The target was peptidase inhibitor I78, possibly a single domain of it: MRRATVMAGVLLGLGGCSTAPPSAPPPPPPPAVAPPPPTDPGPQPSADSCGAKEVQNLVGRPRSEIPVPVRPELQRVACTTCAVTMDFNPNRLNFFFDAQTGLIKEVRCG

The starting binder was a nanobody, numbered sequentially along its chain: EVQLVESGGGLVQAGGSLRLFCAASGFTSSDYAAAWLRQAPGKRREWVAMITTDGSTNYADSVKDRFTISRDNAKNTVSLQMNSLKPEDTAIYFCAASERKTVIGADDFDHWGQGTQVTVSS

Predicted complex (target, then binder):
Amino acid sequence: MRRATVMAGVLLGLGGCSTAPPSAPPPPPPPAVAPPPPTDPGPQPSADSCGAKEVQNLVGRPRSEIPVPVRPELQRVACTTCAVTMDFNPNRLNFFFDAQTGLIKEVRCG
Amino acid sequence: EVQLVESGGGLVQAGGSLRLFCAASGFTSSDYAAAWLRQAPGKRREWVAMITTDGSTNYADSVKDRFTISRDNAKNTVSLQMNSLKPEDTAIYFCAASERKTVIGADDFDHWGQGTQVTVSS
């Protein structure tokens, strides 16, 4: 049977393929998250203005062993999944406990 | 890899309402805390609201009773309903997420969206 004529049509299927992903809104620069300046190459923790280092031995103990604070406004006790105020205070000592076990999981300033 | 994409920002009249959405992708579970922060021109970034993995919430005093954070774990979205908007609420709003067990400050958040502009005209 006769050979079909080859149609040299340039059929550019461009319609559906012209997605232009570059229209991301220009982000503002992320908040200027200057990492705290490296003060020392040593393994020293950052400033411990609430005394968290002095009570790290309480991690793993029951929450009932958390000391009664002399200044209650400078101590916070919350479960690990409790939403706390985001009013960071470097002089406030936080004890986070696991609500299921009652054990202290983390102690840090904020 | 984790990505956060904000949407829902825009221009609104004072006293109006706006709802922001944050679509989270790339998490292997819904075990993440989420937050909204904002940065007004010439101001430092401030916290607006946060929601924990258990759904516990907290709000900045300046938005308490006007804004509501919520999450839909089935859709991996976090929302911020903003009511009674004021010109002072004008800012770029950022969604953030953390897989840490505890969240106390911005340094605990490892994942950030690019931000969405909210402008409240007087």

All structures, and the effect of each edit, were inferred from computer predictions rather than measured.

The first candidate changed isoleucine 104 to tryptophan in the binder's CDR3. Set against the starting baseline, this variant was predicted to be a weaker binder. Ile104 had rested against the target's Phe96, Arg108 and Gly110, whereas the tryptophan could not be placed reliably. Its large ring may not have fitted that patch.

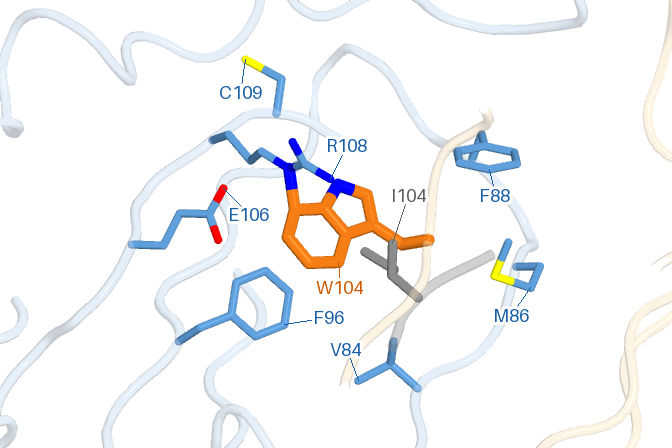
Isoleucine 104 to tryptophan, with the old side chain in gray, the new one in orange and target residues, including Phe96 and Arg108, in blue. Here and below, any dashes link polar atoms that lie close in one sampled model; only those that persist from model to model count as bonds in the text.

With aspartate 54 to glutamine installed in CDR2, the nanobody was expected to bind about as well as the baseline, which stayed in place. Asp54 had both touched the target's Thr81 and hydrogen-bonded to it. Glutamine kept only the touch, which suggested that the bond contributed little overall.

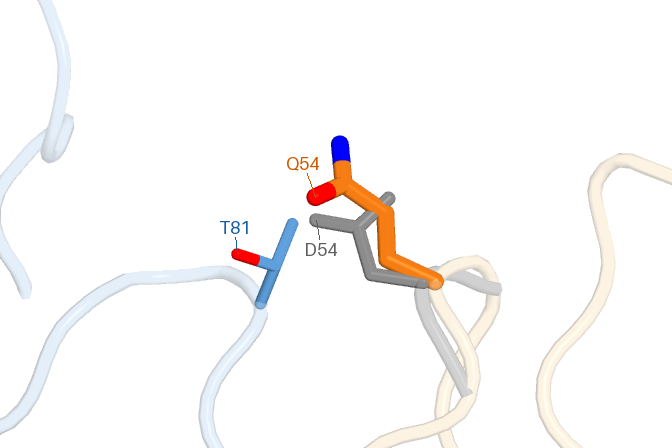
Aspartate 54 to glutamine beside target Thr81, with the old binder overlaid on the new pose.

Introducing isoleucine 104 to leucine gave no real shift in predicted binding, and the edit was not kept. Leucine still lay against the target's Phe96 and Arg108 but exchanged Gly110 for Asn94, while the binder's Thr102 lost a hydrogen bond to Arg108. The patch apparently accepted another aliphatic side chain of the same size.

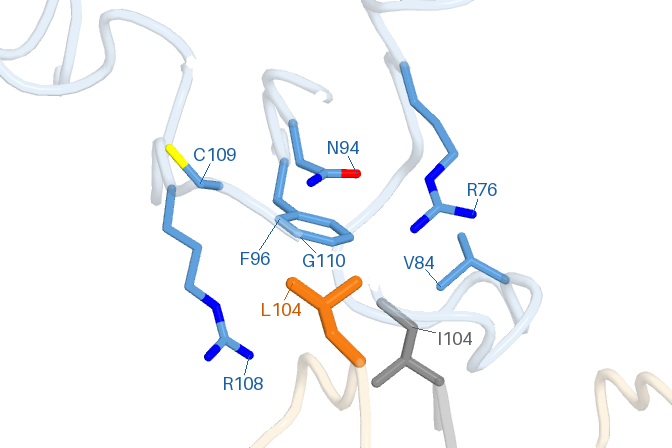
Isoleucine 104 to leucine among target Asn94, Phe96, Arg108 and Gly110.

Modelling aspartate 54 to alanine suggested better binding, and this candidate became the baseline. Alanine touched the target's Thr81 without hydrogen-bonding to it, and the binder's Asn58 lost its bond to the backbone of target Ala83. These losses did not explain the gain. Possibly the aspartate had paid more to shed water than its bond returned.

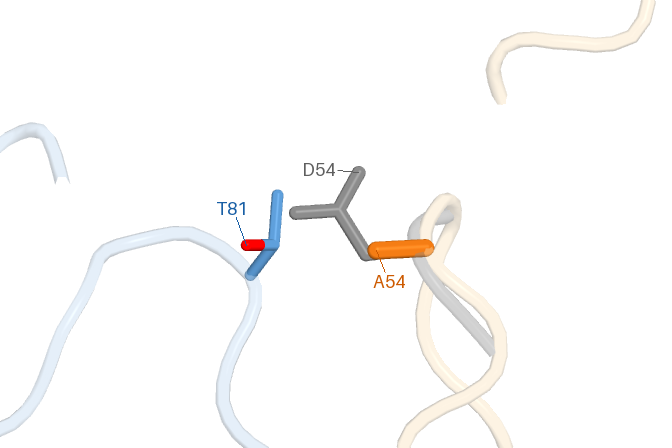
Aspartate 54 to alanine beside target Thr81, with the old binder overlaid on the new pose.

When lysine 101 to glutamate was modelled in CDR3, the complex was stabilized, and the edit joined the baseline. Lys101 had only grazed the target's Thr80 and Lys105. Glutamate settled against Thr80, hydrogen-bonded to it and formed a salt bridge with Lys105, probably turning repulsion into attraction. The binder also moved, bringing its framework Trp47 onto target Thr85 and restoring the bond from its Asn58 to target Ala83.

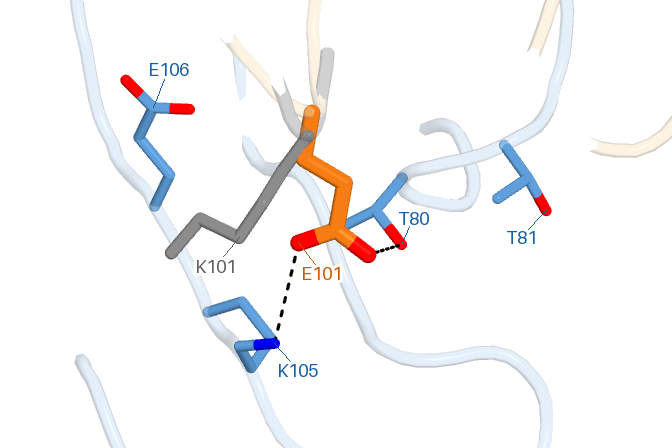
Lysine 101 to glutamate near target Thr80 and Lys105.

The next candidate combined arginine 100 to lysine with glutamate 101 to lysine. As a variant of the baseline, it was a weaker binder in the prediction and was dropped. Arg100 had formed a salt bridge with the target's Glu106, but Lys100 found no lasting partner despite carrying the same charge. Lys101 gave up the links to target Thr80 and Lys105, merely brushing the threonine. Either edit could have caused the decline.

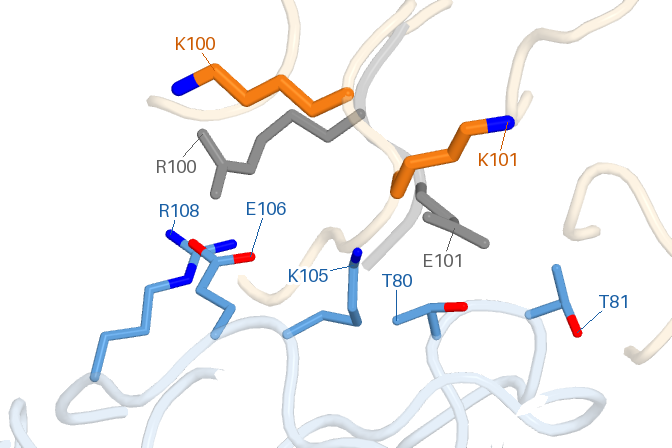
Arginine 100 to lysine and glutamate 101 to lysine near target Thr80, Lys105 and Glu106.

A CDR3 variant with alanine 106 to glutamate and phenylalanine 109 to leucine, set against the baseline, was predicted to be a far stronger binder, and both edits were carried forward. The binder's Ala106 had made no stable contact, and its glutamate only skimmed target Met86. Leu109 leaned on that methionine as the phenylalanine had.

The larger changes lay elsewhere. In an altered pose, the binder's Ala35 and Val103 closed around target Met86, and its Ile104 formed a backbone-to-backbone hydrogen bond with target Phe88. A snugger enclosure of the hydrophobic methionine may have driven the gain, though neither edit could be credited alone.

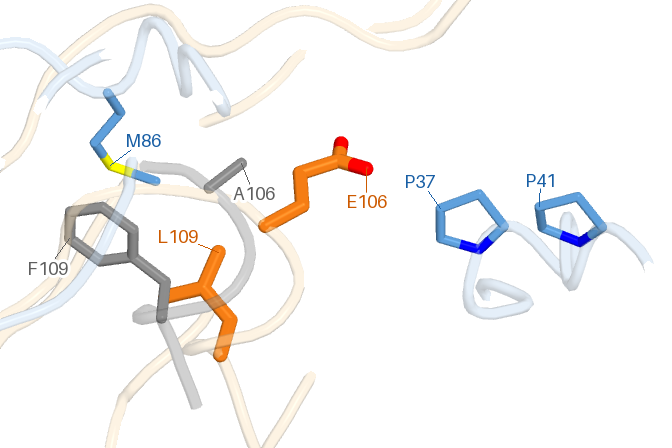
Alanine 106 to glutamate and phenylalanine 109 to leucine with target Pro37, Pro41 and Met86.

With threonine 102 to leucine installed in CDR3, the nanobody was expected to be a far inferior binder, so threonine stayed. Thr102 had sat against the target's Thr80 and Phe96 while hydrogen-bonding to target Glu106 and Arg108. Leucine, larger and without a hydroxyl, kept the packing but none of the bonds, and the backbone link from binder Ile104 to target Phe88 also disappeared. Hydrophobic contact alone seemed insufficient here.

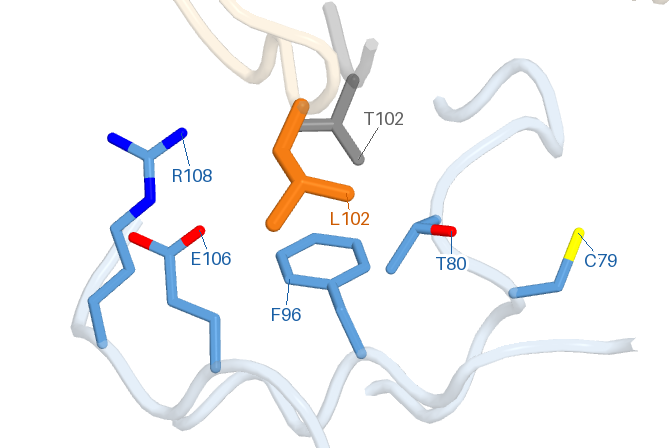
Threonine 102 to leucine among target Thr80, Phe96, Glu106 and Arg108.

Introducing threonine 53 to valine and asparagine 58 to proline in CDR2 brought a steep decline in predicted binding, and neither was kept. Position 53 went from a faint contact with target Thr81 to none that persisted. Asn58 had bonded to the backbone of target Ala83 and lain along Ala83 to Thr85, whereas proline, which cannot donate a hydrogen bond, scarcely reached Val84. The binder's Ala35 and Met50 also left target Met86. Proline was the likelier cause, but it was not tested alone.

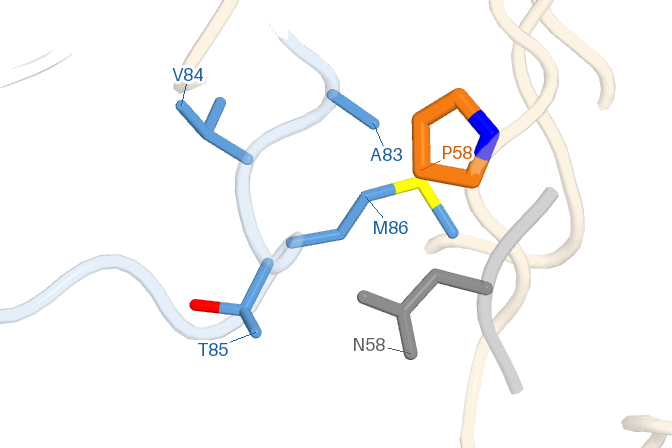
Asparagine 58 to proline beside target Ala83, Val84, Thr85 and Met86.

Modelling valine 103 to isoleucine together with isoleucine 104 to leucine suggested poorer binding, and the baseline stood. Residue 103 left the target's Met86 for a glancing contact with Val84. Residue 104 kept target Phe96 and Arg108 and reached Asn94, but lost Phe88 and Gly110. The binder shifted, and its Ala35 also came off the methionine, so a looser enclosure may have been the cost.

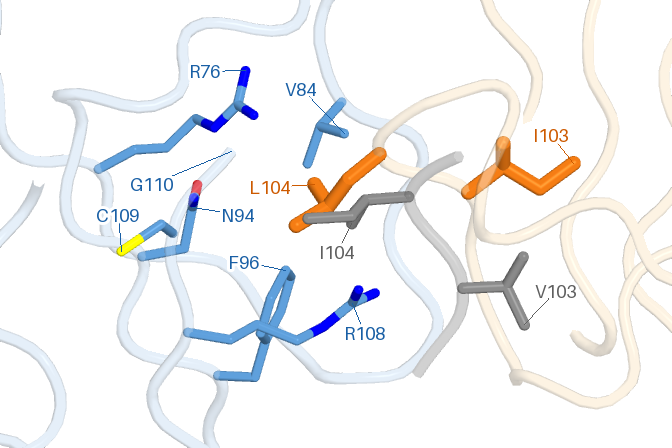
Valine 103 to isoleucine and isoleucine 104 to leucine near target Val84, Asn94, Phe96 and Arg108.

When alanine 54 to aspartate and glutamate 101 to lysine were modelled together, the complex was greatly destabilized, and both reversions were discarded. Asp54 regained its hydrogen bond to target Thr81. Lys101 still touched target Thr80 but lacked the hydrogen bond to it and the salt bridge with target Lys105. The result agreed with the earlier single edits at these positions, without showing how the loss was shared.

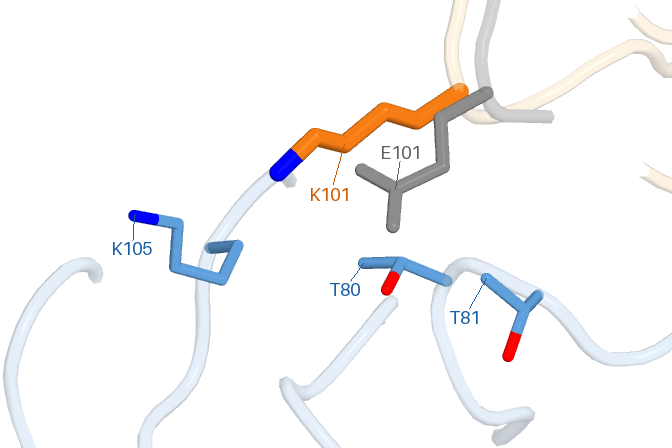
Glutamate 101 to lysine near target Thr80, Thr81 and Lys105.

As a variant of the baseline, alanine 54 to valine was computed to be about equally effective, so alanine remained. Valine rested on the target's Thr81 as alanine had, although the pose moved. Given the aspartate and glutamine results, this position appeared to prefer a small nonpolar side chain, with some latitude in size.

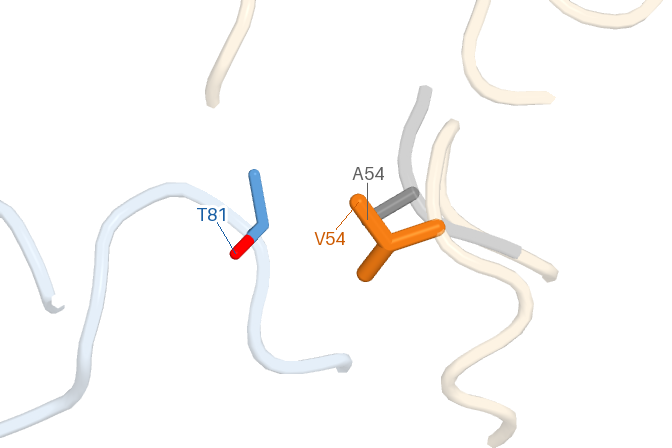
Alanine 54 to valine beside target Thr81.

The threonine 102 to valine variant, set against the baseline, was predicted to be a much weaker binder and was set aside. Valine has nearly the shape of threonine, with a methyl in place of the hydroxyl. It preserved the contacts with target Thr80 and Phe96 and the bond from its own backbone to target Arg108, but lost the side-chain bonds to target Glu106 and Arg108. The binder's Ile104 also parted from target Phe88. This pointed to the missing hydroxyl more cleanly than leucine had.

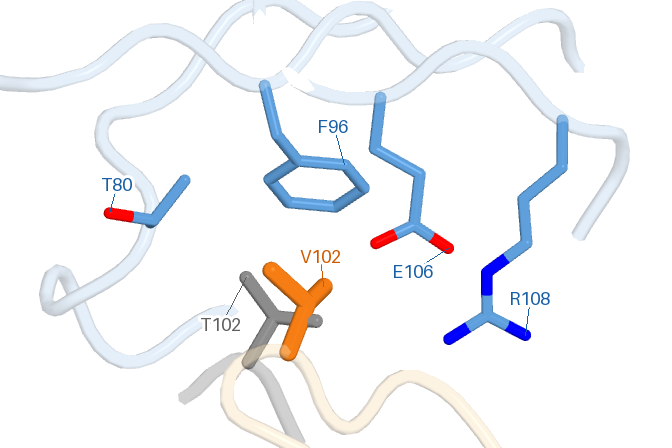
Threonine 102 to valine among target Thr80, Phe96, Glu106 and Arg108.

With asparagine 58 to serine installed, the nanobody was expected to be a roughly equivalent binder, and the baseline was unchanged. Serine covered less of the target, resting only on Ala83, but it bonded to the backbone of Val84 in place of Ala83. A small polar residue able to reach this backbone seemed sufficient. The bond from binder Ile104 to target Phe88 vanished here too, so that link was probably not essential by itself.

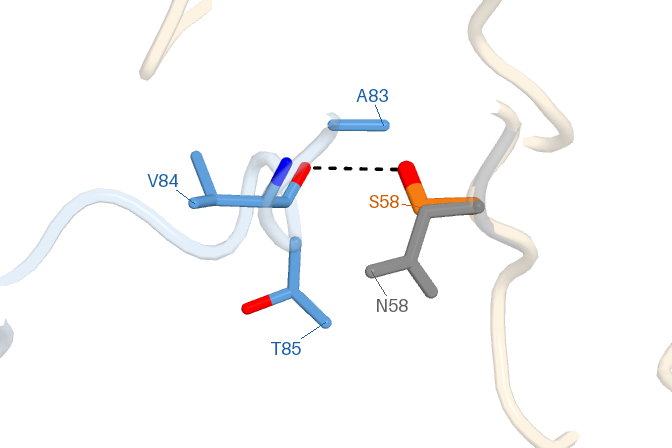
Asparagine 58 to serine beside target Ala83, Val84 and Thr85, with the old binder overlaid on the new pose.

Introducing serine 56 to isoleucine in CDR2 produced a large drop in predicted binding, and serine was retained. Ser56 had nestled against the target's Cys82 and Ala83 and hydrogen-bonded to the Ala83 backbone. Isoleucine kept only a contact with Ala83. As the binder moved, its Asn58 lost its bond to that residue, its Trp47 left target Thr85 and its Ala35 left target Met86. Both the added bulk and the missing hydroxyl could have contributed.

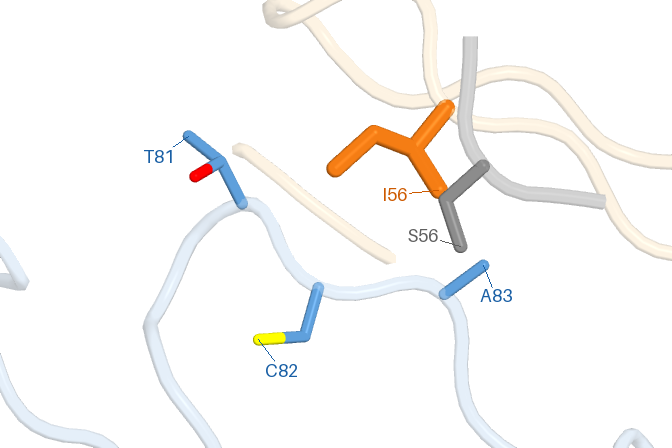
Serine 56 to isoleucine near target Thr81, Cys82 and Ala83.

Modelling threonine 53 to arginine with asparagine 58 to tyrosine suggested far poorer binding, and the pair was dropped. Despite its length, Arg53 found no stable partner. Tyr58 lay on the target's Thr85 and Met86 without the backbone bond that asparagine or serine had made. In the shifted pose, the binder's Ala35, Trp47 and Thr52 lost packing against target Met86, Thr85 and Thr81, respectively. The ring may have displaced its neighbours, although the edits were not separated.

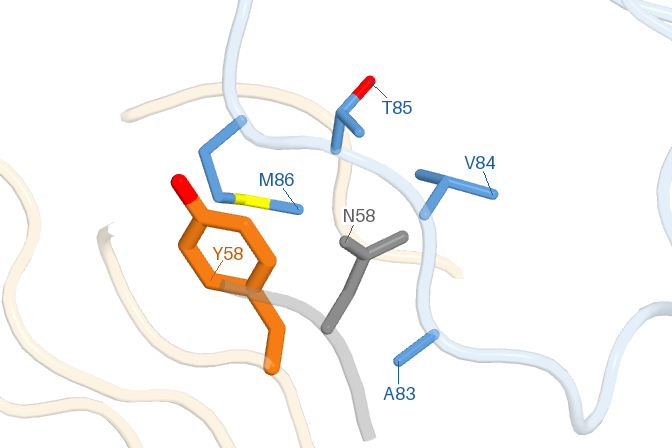
Asparagine 58 to tyrosine beside target Ala83, Val84, Thr85 and Met86.

When serine 56 to leucine was modelled, the complex was strongly destabilized, and the baseline held. Leucine only skimmed the target's Thr81, Cys82 and Ala83, without serine's hydrogen bond. The binder moved and gained some contacts elsewhere, but its Ala35, Trp47 and Asn58 suffered the same losses as with isoleucine. Similar results from two differently branched side chains implied that this site needed a small, polar one.

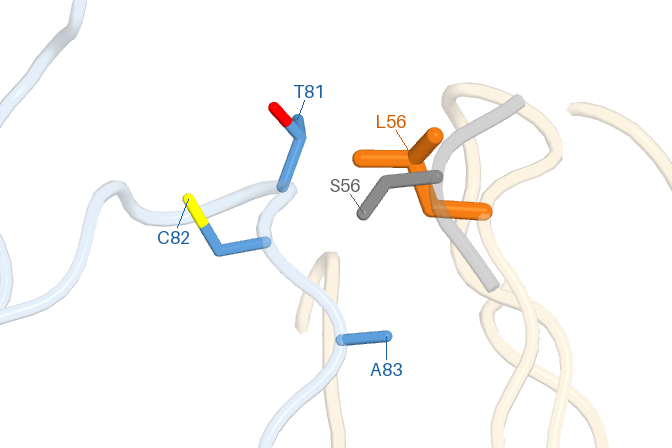
Serine 56 to leucine near target Thr81, Cys82 and Ala83.

As a variant of the current baseline, isoleucine 104 to leucine was predicted to bind about equally well and was not adopted. Although the pose shifted, leucine kept the backbone bond to target Phe88 and the contacts with Phe96, Arg108 and Gly110, trading its packing on Phe88 for Asn94. The earlier decline with valine 103 to isoleucine therefore probably came from that edit or from the combination.

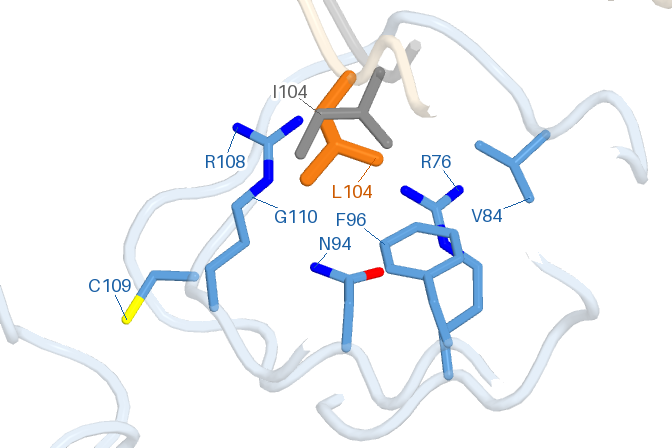
Isoleucine 104 to leucine among target Asn94, Phe96, Arg108 and Gly110.

The threonine 57 to phenylalanine variant in CDR2, set against the baseline, was computed to be a far weaker binder and was not kept. Both side chains made only marginal contact with target Ala83, so the local contacts did not explain the result. The binder did move, with its Ser56 and Asn58 both losing their packing on Ala83 and Asn58 also losing its hydrogen bond. The ring may have acted indirectly by disturbing these neighbours.

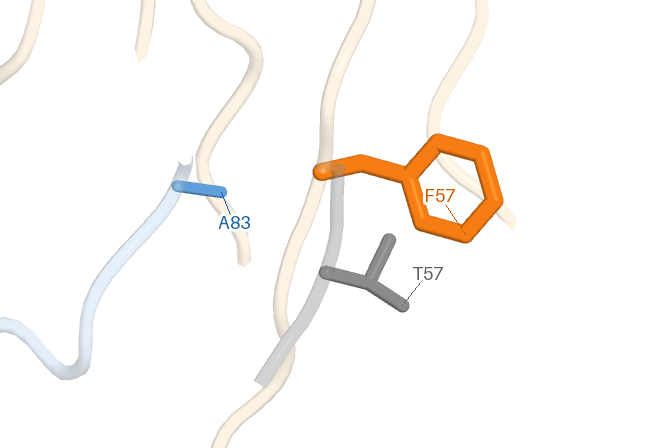
Threonine 57 to phenylalanine beside target Ala83.

The best design overall carried aspartate 54 to alanine, lysine 101 to glutamate, alanine 106 to glutamate and phenylalanine 109 to leucine. It was predicted to bind far better than the starting nanobody, with moderate confidence in the modelled interface.

Its sequence was: EVQLVESGGGLVQAGGSLRLFCAASGFTSSDYAAAWLRQAPGKRREWVAMITTAGSTNYADSVKDRFTISRDNAKNTVSLQMNSLKPEDTAIYFCAASERETVIGEDDLDHWGQGTQVTVSS

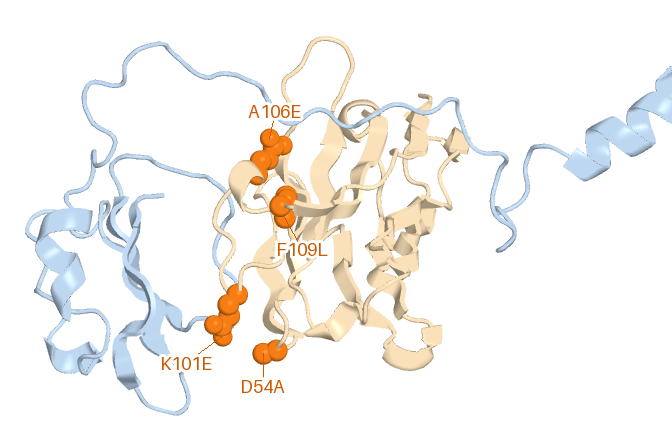
The whole final complex, with the target in pale blue, the binder in pale orange and the side chains that differ from the start as orange spheres.

The predictions favored a binder whose CDR3 matched the target's charged side chains. Its Glu101 paired with target Lys105, its Arg100 with target Glu106 and its Asp108 with target Arg108, while the hydroxyl of its Thr102 bonded to the latter two target residues. Either isoleucine or leucine at binder position 104 covered target Phe96. The favored design also surrounded target Met86 with the nonpolar Ala35, Trp47, Met50, Val103 and Leu109, the last introduced together with binder Glu106. In CDR2, the predictions preferred compact polar residues that reached the target backbone around Ala83, namely serine at 56 and asparagine or serine at 58, along with alanine or valine at 54.

They disfavored lysine at binder position 101, aliphatic replacements at 56 or 102, and large aromatic rings at 57 or 104. Lysine at 100, isoleucine at 103, valine or arginine at 53, and proline or tyrosine at 58 also accompanied weaker predicted binding, though each was seen only alongside another edit.